# Editing a minibinder against a putative U5 snRNP subunit

The target was a putative U5 small nuclear ribonucleoprotein subunit from Piroplasmida, possibly a single domain of it.

Target sequence: MEDLERTSGLSSPNILLTGHEGDVYALEFSPDGQFLATGGKDKTILLFQVYGECLNFGVLEGHKNAVLELHWDATGGLLYSCSADHTAAIWDVEYRKRIKNLNGHSEIVNSCYPARKVVGSNMIVTGSDDGTVKIWDTRSKNNAKSIAQDFQILAVCADANGERVFSGGIDNVIRVS

Starting binder sequence: MKAYLINAEGEPIELEPGKVYLTEFDGDLVAVTEPSVTENSARIKISIYRKDGTVETETLLVRKES

Predicted structure:
């Protein structure tokens, strides 16, 4: 059996990560724990090594406003983001390029969630101030199923199989679709 | 208000708004940022890489009790 338990290799007990030119709003570890992605007010996503010098080894540019949430796919090869620029995006981490721009929301996209954190997942869910939850099939053109909920959407997620979508709005109600 | 991260050694670290801190707690890696702070509340984004190899990312809303 491979050793699933790991010992900390951090160079210091507490590390301040630098590189952003503004407040950071979003962060997530890669699936293997070797990298951290961060995004924020400066419209960029930074990629850091977790161990050693904590080197900022990559920058993902293309959003035109603050990056509000981000998630890795199950493989660590893709990153999903959403932004105050009314879009969500899918990024190829190896080549540091945006491979898909998810246009359709008319207001800030507050939350995104790659439904089914398994290899080959093709579904992403977004929630926006425009009061809609959108469900995108990443294999097709930017066609999304849209679910109007009459309130600004602050958070979205989905169950493991992507069969149900959960959203939370400014009215403090969790809805299931 | 001010937010603090207590590390595994019990030492408090004051979080500067908008900055990213990386630490370890009980074998888990923890990354945290505090993107929104008001007089009575703070939003804290946290990502955890756990000992069992899983990743969890959450938003915590911390409020001052009245």
């Amino acid at each position: 059996m491979e050793d699933l338990e790991r010992t900390s290799g951090l160079s210091s007990p507490n590390i301040l990560l630098t590189g952003h030119e503004g407040d950071v709003y979003a962060l997530e570890f890669s699936p293997d724990g070797q990298f951290l992605a961060t995004g924020g007010k400066d419209k960029t996503i930074l990629l850091f090594q977790v161990y050693g010098e904590c080197l900022n080894f990559g920058v993902l540019e293309g959003h035109k406003n603050a990056v509000l949430e981000l998630h890795w796919d199950a493989t660590g090869g893709l990153l999903y983001s959403c932004s105050a620029d009314h879009t969500a995006a899918i990024w190829d981490v190896e080549y540091r390029k945006r491979i898909k721009n998810l246009n359709g929301h008319s207001e800030i996209v507050n939350s995104c969630y790659p439904a089914r954190k398994v290899v080959g997942s093709n579904m992403i869910v977004t929630g926006s101030d425009d009061g809609t939850v959108k469900i995108w099939d990443t294999r097709s053109k930017n066609n999304a199923k849209s679910i109007a909920q009459d309130f600004q959407i602050l958070a979205v997620c989905a169950d493991a199989n992507g069969e149900r979508v959960f959203s939370g709005g400014i009215d403090n109600v969790i809805r299931v679709s | 208000m001010k937010a603090y991260l207590i590390n595994a050694e019990g030492e408090p670290i004051e979080l500067e708004p908008g900055k990213v801190y990386l630490t370890e707690f009980d074998g888990d890696l923890v990354a945290v940022t505090e993107p929104s702070v008001t007089e009575n509340s703070a939003r804290i984004k946290i990502s955890i890489y756990r000992k069992d190899g899983t990743v969890e990312t959450e938003t915590l809303l911390v409020r001052k009790e009245s």

No binding measurements enter this account; every structure and outcome is a prediction.

## P17L/Y49H

The binder's loop residue Pro17 grazed target Asp23, while Tyr49 lay against target Phe29, Asp32 and Gly33 and hydrogen-bonded to the Asp32 backbone. In the prediction, P17L/Y49H seemed inconsequential for binding, and the starting design remained the baseline. Leu17 stayed peripheral. His49 kept the packing and bonded instead to the backbones of Pro31 and Gly33, suggesting that another polar ring could serve here.

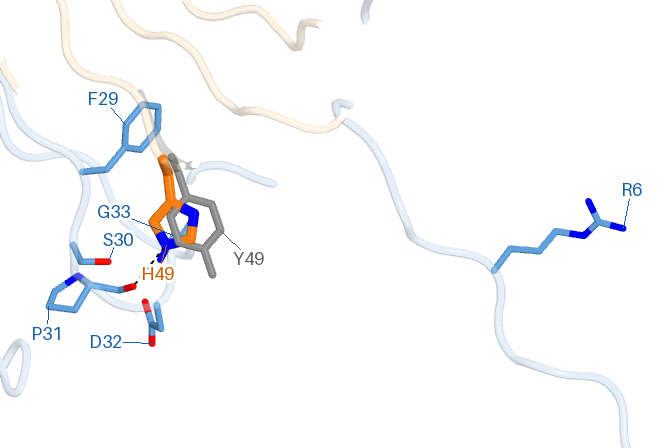
Y49H beside target Phe29 and Pro31 to Gly33, with the old side chain gray, the new one orange and target residues blue. Here and below, any dashes link polar atoms that lie close in one sampled model; the text counts only contacts that most of the models share.

## T33Y/Y49K

Binder Thr33 touched target Val24 and Leu27 and hydrogen-bonded to the Val24 backbone; Tyr49 lay against target Phe29. Modeling suggested that T33Y/Y49K greatly loosened binding relative to the baseline. No reliable pose emerged. Tyrosine may have been too bulky at 33, or lysine a poor substitute for a ring at 49.

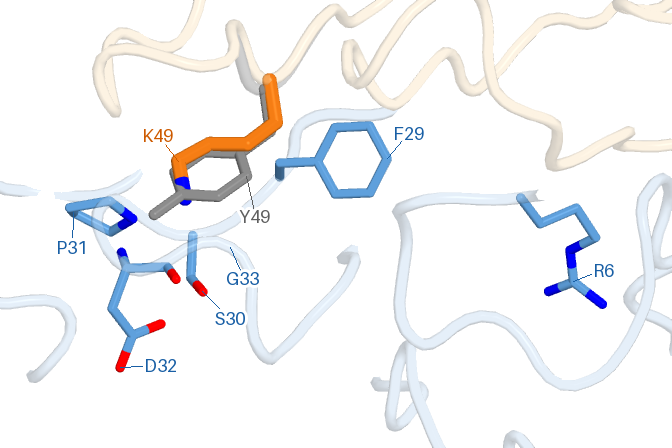
Y49K with target Phe29 and Pro31 to Gly33.

## A31E/K45L

Binder Ala31 nestled against target Leu27, Phe29 and Leu36, and Lys45 formed a salt bridge with target Glu69. The candidate was predicted to bind much less tightly than the baseline and could not be placed with confidence. Burying a carboxylate among hydrocarbons and removing a salt bridge were both plausible costs.

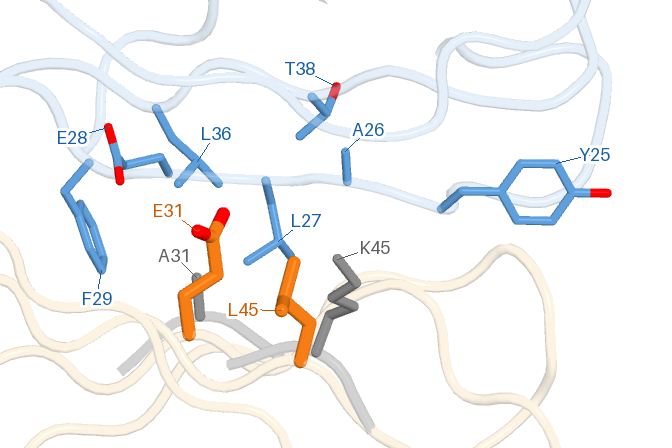
A31E/K45L laid onto the earlier pose, with target Leu27, Phe29 and Leu36.

## L22Q

Binder Leu22 packed against target Leu10, Ile15, Phe29 and Val50, and its backbone hydrogen-bonded to that of Ile15. L22Q appeared unfavorable to predicted binding. The binder adopted a different pose, in which Gln22 had no consistent partner. A polar amide probably could not replace leucine in this hydrophobic cluster, suggesting that Leu22 anchored the original arrangement.

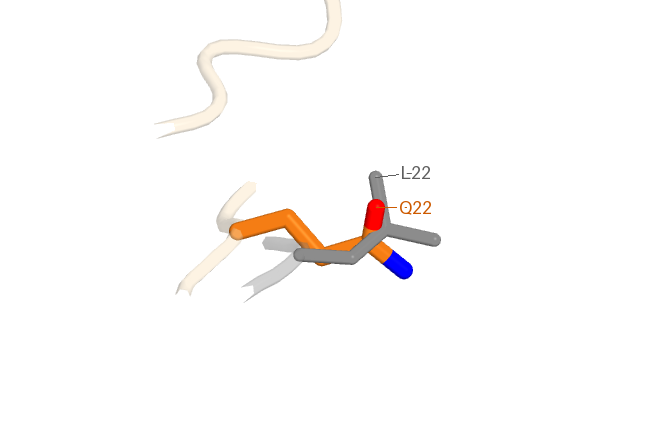
L22Q with the old binder laid onto the new pose and no target residue near enough to draw.

## Y21L

Binder Tyr21 rested on target Leu16. The modeled complex suggested that Y21L left binding essentially unchanged, and the baseline stood. Leu21 also touched Leu16, so the aromatic ring seemed dispensable. Elsewhere, binder Lys19 shifted from target Leu16 to Thr18, Glu34 approached the like-charged target Asp23, and Gly18 and Pro35 lost contacts.

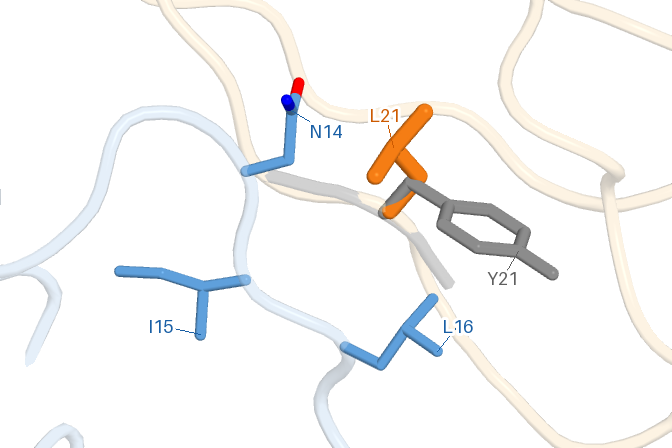
Y21L with target Asn14, Ile15 and Leu16.

## E24F/V32L

Binder Glu24 hydrogen-bonded to target Ser8, while Val32 only brushed target Leu27. This candidate was predicted to bind about as tightly as the baseline and was not retained. Phe24 spread across target Arg6, Thr7 and Ser8, and Leu32 remained marginal. The added packing may simply have offset the lost hydrogen bond.

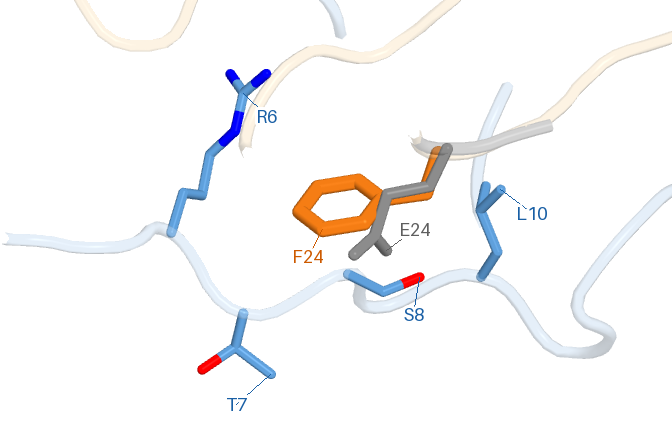
E24F with target Arg6, Thr7, Ser8 and Leu10.

## A31F/T57R

Binder Ala31 faced target Leu27, Phe29 and Leu36, and Thr57 hydrogen-bonded to target Glu28. Together, the edits seemed strongly unfavorable to computed binding, leaving no dependable pose. Phenylalanine matched the hydrophobic surroundings but may not have fitted a space filled by a methyl group. Arginine could in principle have paired with Glu28, but its own effect was unresolved.

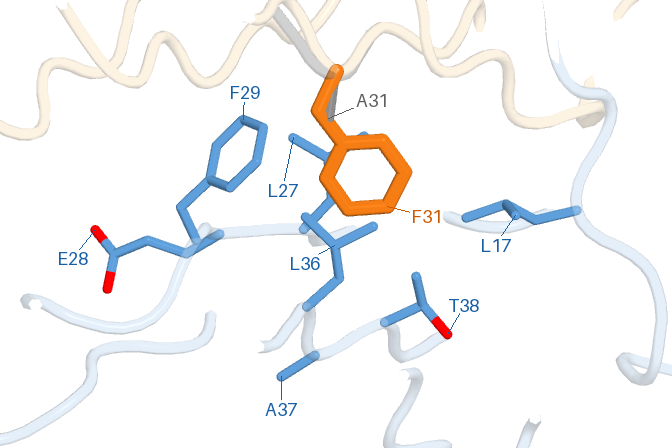
A31F with target Leu27, Phe29 and Leu36.

## V20T/L29F

Binder Val20 made a backbone hydrogen bond with target Leu17 and packed against Leu17, Val24, Leu27 and Thr38. Binder Leu29 touched target Leu10, Phe29 and Tyr51. The model indicated that V20T/L29F sharply weakened binding, and it gave no trustworthy pose. Threonine resembles valine in shape but would bring a hydroxyl into a largely nonpolar site, while phenylalanine may have crowded position 29.

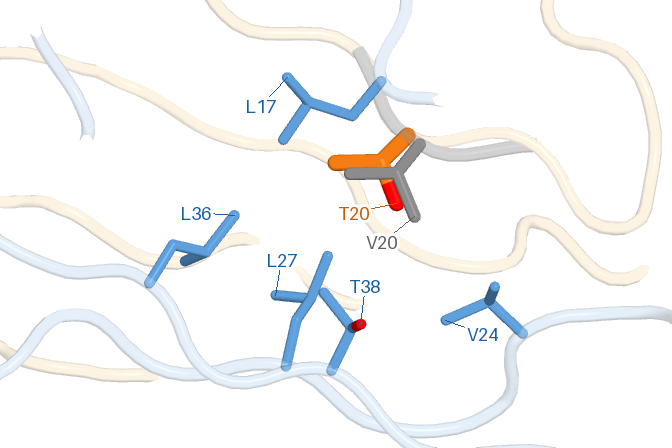
V20T laid onto the earlier pose, with target Leu17, Val24, Leu27 and Thr38.

## V37A

Binder Val37, a strand residue, had no persistent contact with the target. The V37A candidate was predicted to bind more tightly and became the baseline. Ala37 likewise stayed clear of the target, while binder Gly18 lost its backbone bond to target Val24 and Thr23 stopped packing against target Asn14. The contacts did not explain the gain.

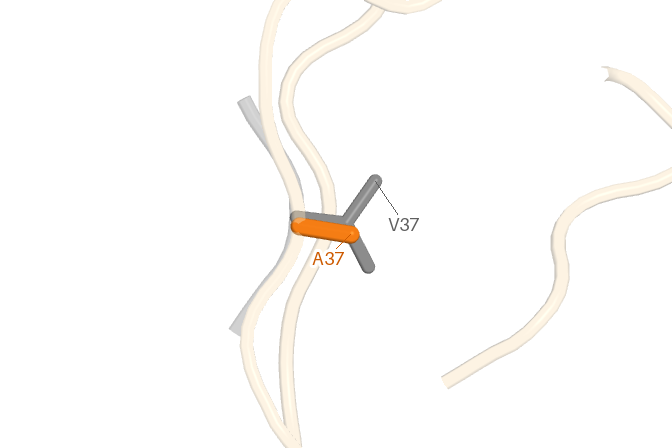
V37A, with no target residue near enough to draw.

## L29Q

Binder Leu29 sat among target Leu10, Phe29 and Tyr51. Placed in the new baseline, L29Q appeared detrimental to predicted binding. Gln29 kept all three neighbors, and the backbone bond from binder Gly18 to target Val24 returned. The likely cost was desolvating an amide against nonpolar surfaces: touching the same residues need not mean complementing them equally well.

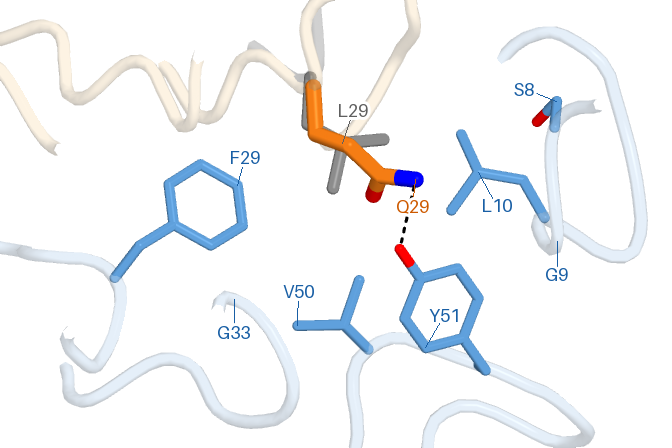
L29Q with target Leu10, Phe29 and Tyr51.

## I48L/V55I

Binder Ile48 skimmed target Phe29, and Val55 packed against target Glu28 and Phe29. Modeling suggested that these conservative edits loosened binding. Leu48 remained peripheral, while Ile55 exchanged Phe29 for Pro31. That shift may have mattered, although losing the strand-favoring branched side chain at 48 could also have contributed.

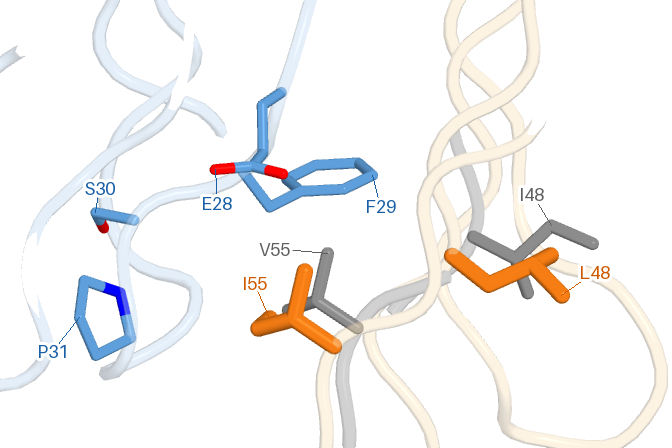
I48L/V55I with target Glu28, Phe29 and Pro31.

## E24Q/S47Q

In this baseline, binder Glu24 only grazed target Ser8, Leu10 and Pro13. Ser47 fitted against target Leu27, Glu28 and Phe29, hydrogen-bonding to the Phe29 backbone. The candidate was expected to bind far less tightly, and no confident arrangement was found. Since position 24 had tolerated phenylalanine earlier, crowding by Gln47 was the likelier cause, though it was not isolated.

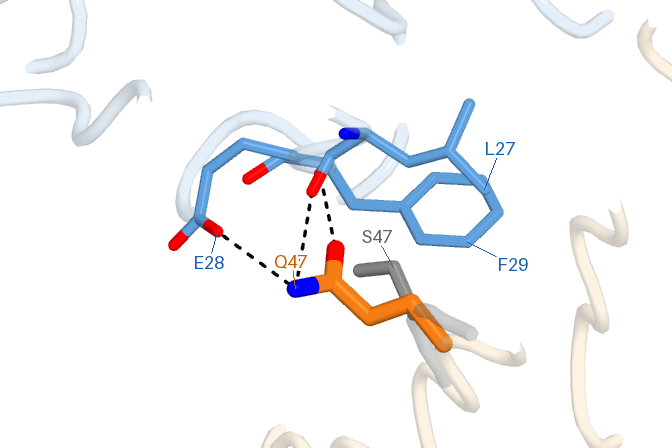
S47Q with target Leu27, Glu28 and Phe29.

## L29E/S47N

Binder Leu29 met target Leu10, Phe29 and Tyr51, and Ser47 bonded to the target Phe29 backbone. The pair seemed highly unfavorable to modeled binding. Glu29 kept its neighbors and added hydrogen bonds to target Ser8 and Tyr51, and Asn47 preserved serine's contacts. However, binder Thr57 lost its bond to target Glu28, and Lys45 lost contact with target Leu27. The new bonds probably could not repay partial burial of a charge, consistent with L29Q, and the larger Asn47 may have disturbed its surroundings.

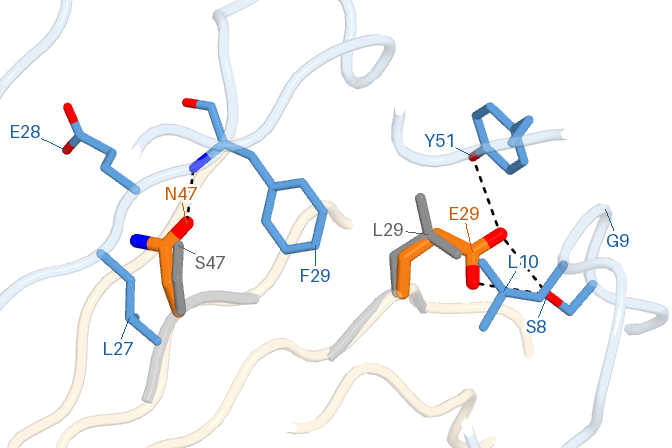
L29E/S47N with target Ser8, Leu10, Leu27, Phe29 and Tyr51.

## Y21L/P35A

Binder Tyr21 rested on target Leu16, and Pro35 on target Tyr25. The modeled complex suggested that Y21L/P35A greatly tightened binding, and both edits joined V37A in the baseline. Leu21 now touched target Asn14, Ala35 kept the Tyr25 contact, and binder Lys19 gained target Thr18 while Val20 lost target Thr38. Replacing proline restored a backbone NH and may have regularized the strand. Y21L alone had been neutral, but before V37A, so the gain could not be assigned to P35A alone.

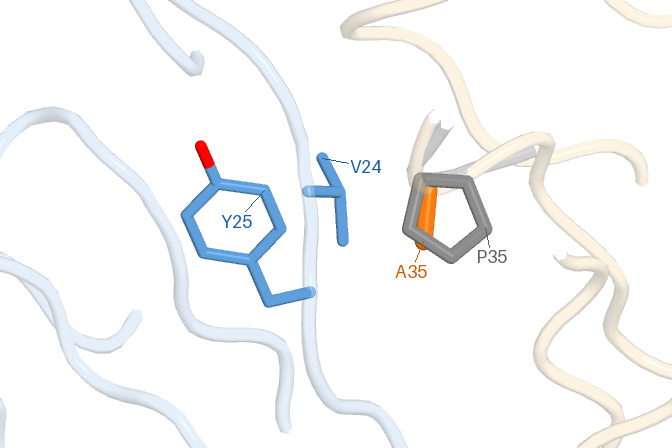
P35A with target Val24 and Tyr25.

## A8Q/Y49H

Binder Ala8 lay in a loop without lasting target contact, and Tyr49 still met target Phe29, Asp32 and Gly33. The candidate was predicted to bind about as tightly as the baseline and was not carried forward. Gln8 found no steady partner. His49 again kept the packing and bonded to the Pro31 and Gly33 backbones, supporting histidine as a substitute.

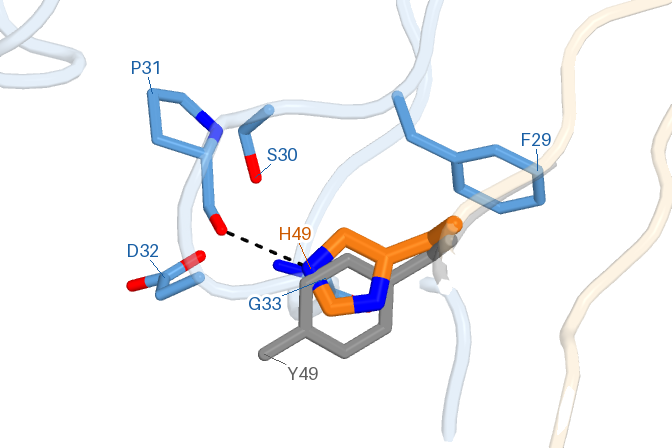
Y49H with target Phe29 and Pro31 to Gly33.

## G18T

Binder Gly18, in a loop, lightly touched target His20, Gly22, Asp23 and Val24. G18T appeared unfavorable to predicted binding. Thr18 packed against Gly22, and binder Pro17 gained contact with Asp23 and a backbone bond to Val24. The added contacts did not account for the loss; the loop may have needed a conformation that glycine adopts more readily than threonine.

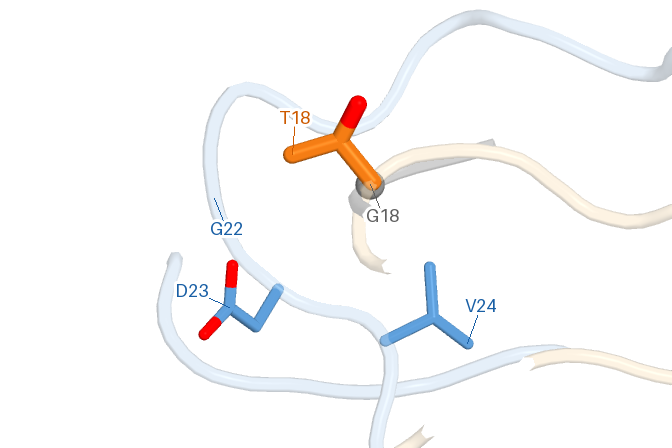
G18T with target Gly22, Asp23 and Val24.

## The final design and the target's preferences

The best design carried Y21L/P35A/V37A. It had a confidently modeled interface and was predicted to bind far more tightly than the starting binder.

Final binder sequence: MKAYLINAEGEPIELEPGKVLLTEFDGDLVAVTEASATENSARIKISIYRKDGTVETETLLVRKES

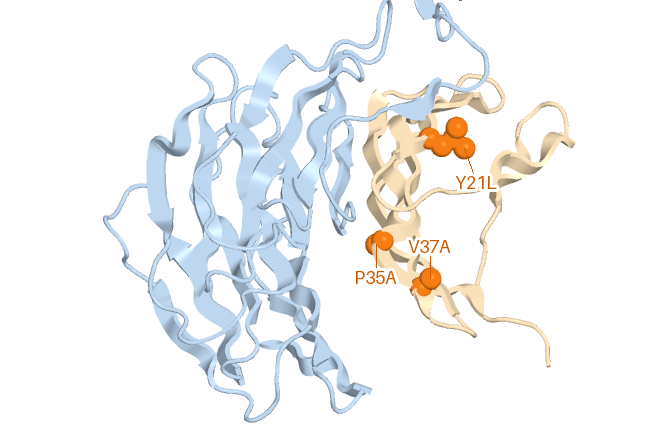
The final complex, with the target pale blue, the binder pale orange and the changed side chains as orange spheres.

The predictions favored a binder strand whose Val20 and Leu22 paired through their backbones with target Leu17 and Ile15. These two side chains, with binder Leu29 and Ala31, covered a hydrophobic surface that included target Leu10, Leu17, Leu27, Phe29 and Leu36. Leucine was preferred to glutamine at both 22 and 29. Paired edits also pointed, less conclusively, to valine at 20 and 55 and small residues at 31, 33 and 47.

Polar contacts bordered this core: binder Thr23 with target Pro13 and Asn14, Ser47 with the Phe29 backbone, Thr57 with Glu28, and Lys45 with Glu69. Position 49 accepted either tyrosine or histidine. The favored background kept glycine at 18 and had alanine at 37, with leucine at 21 and alanine at 35 as a pair.

The predictions argued against putting polar or charged groups on the hydrophobic surface, enlarging the small interface residues, or treating extra contacts as evidence of tighter binding.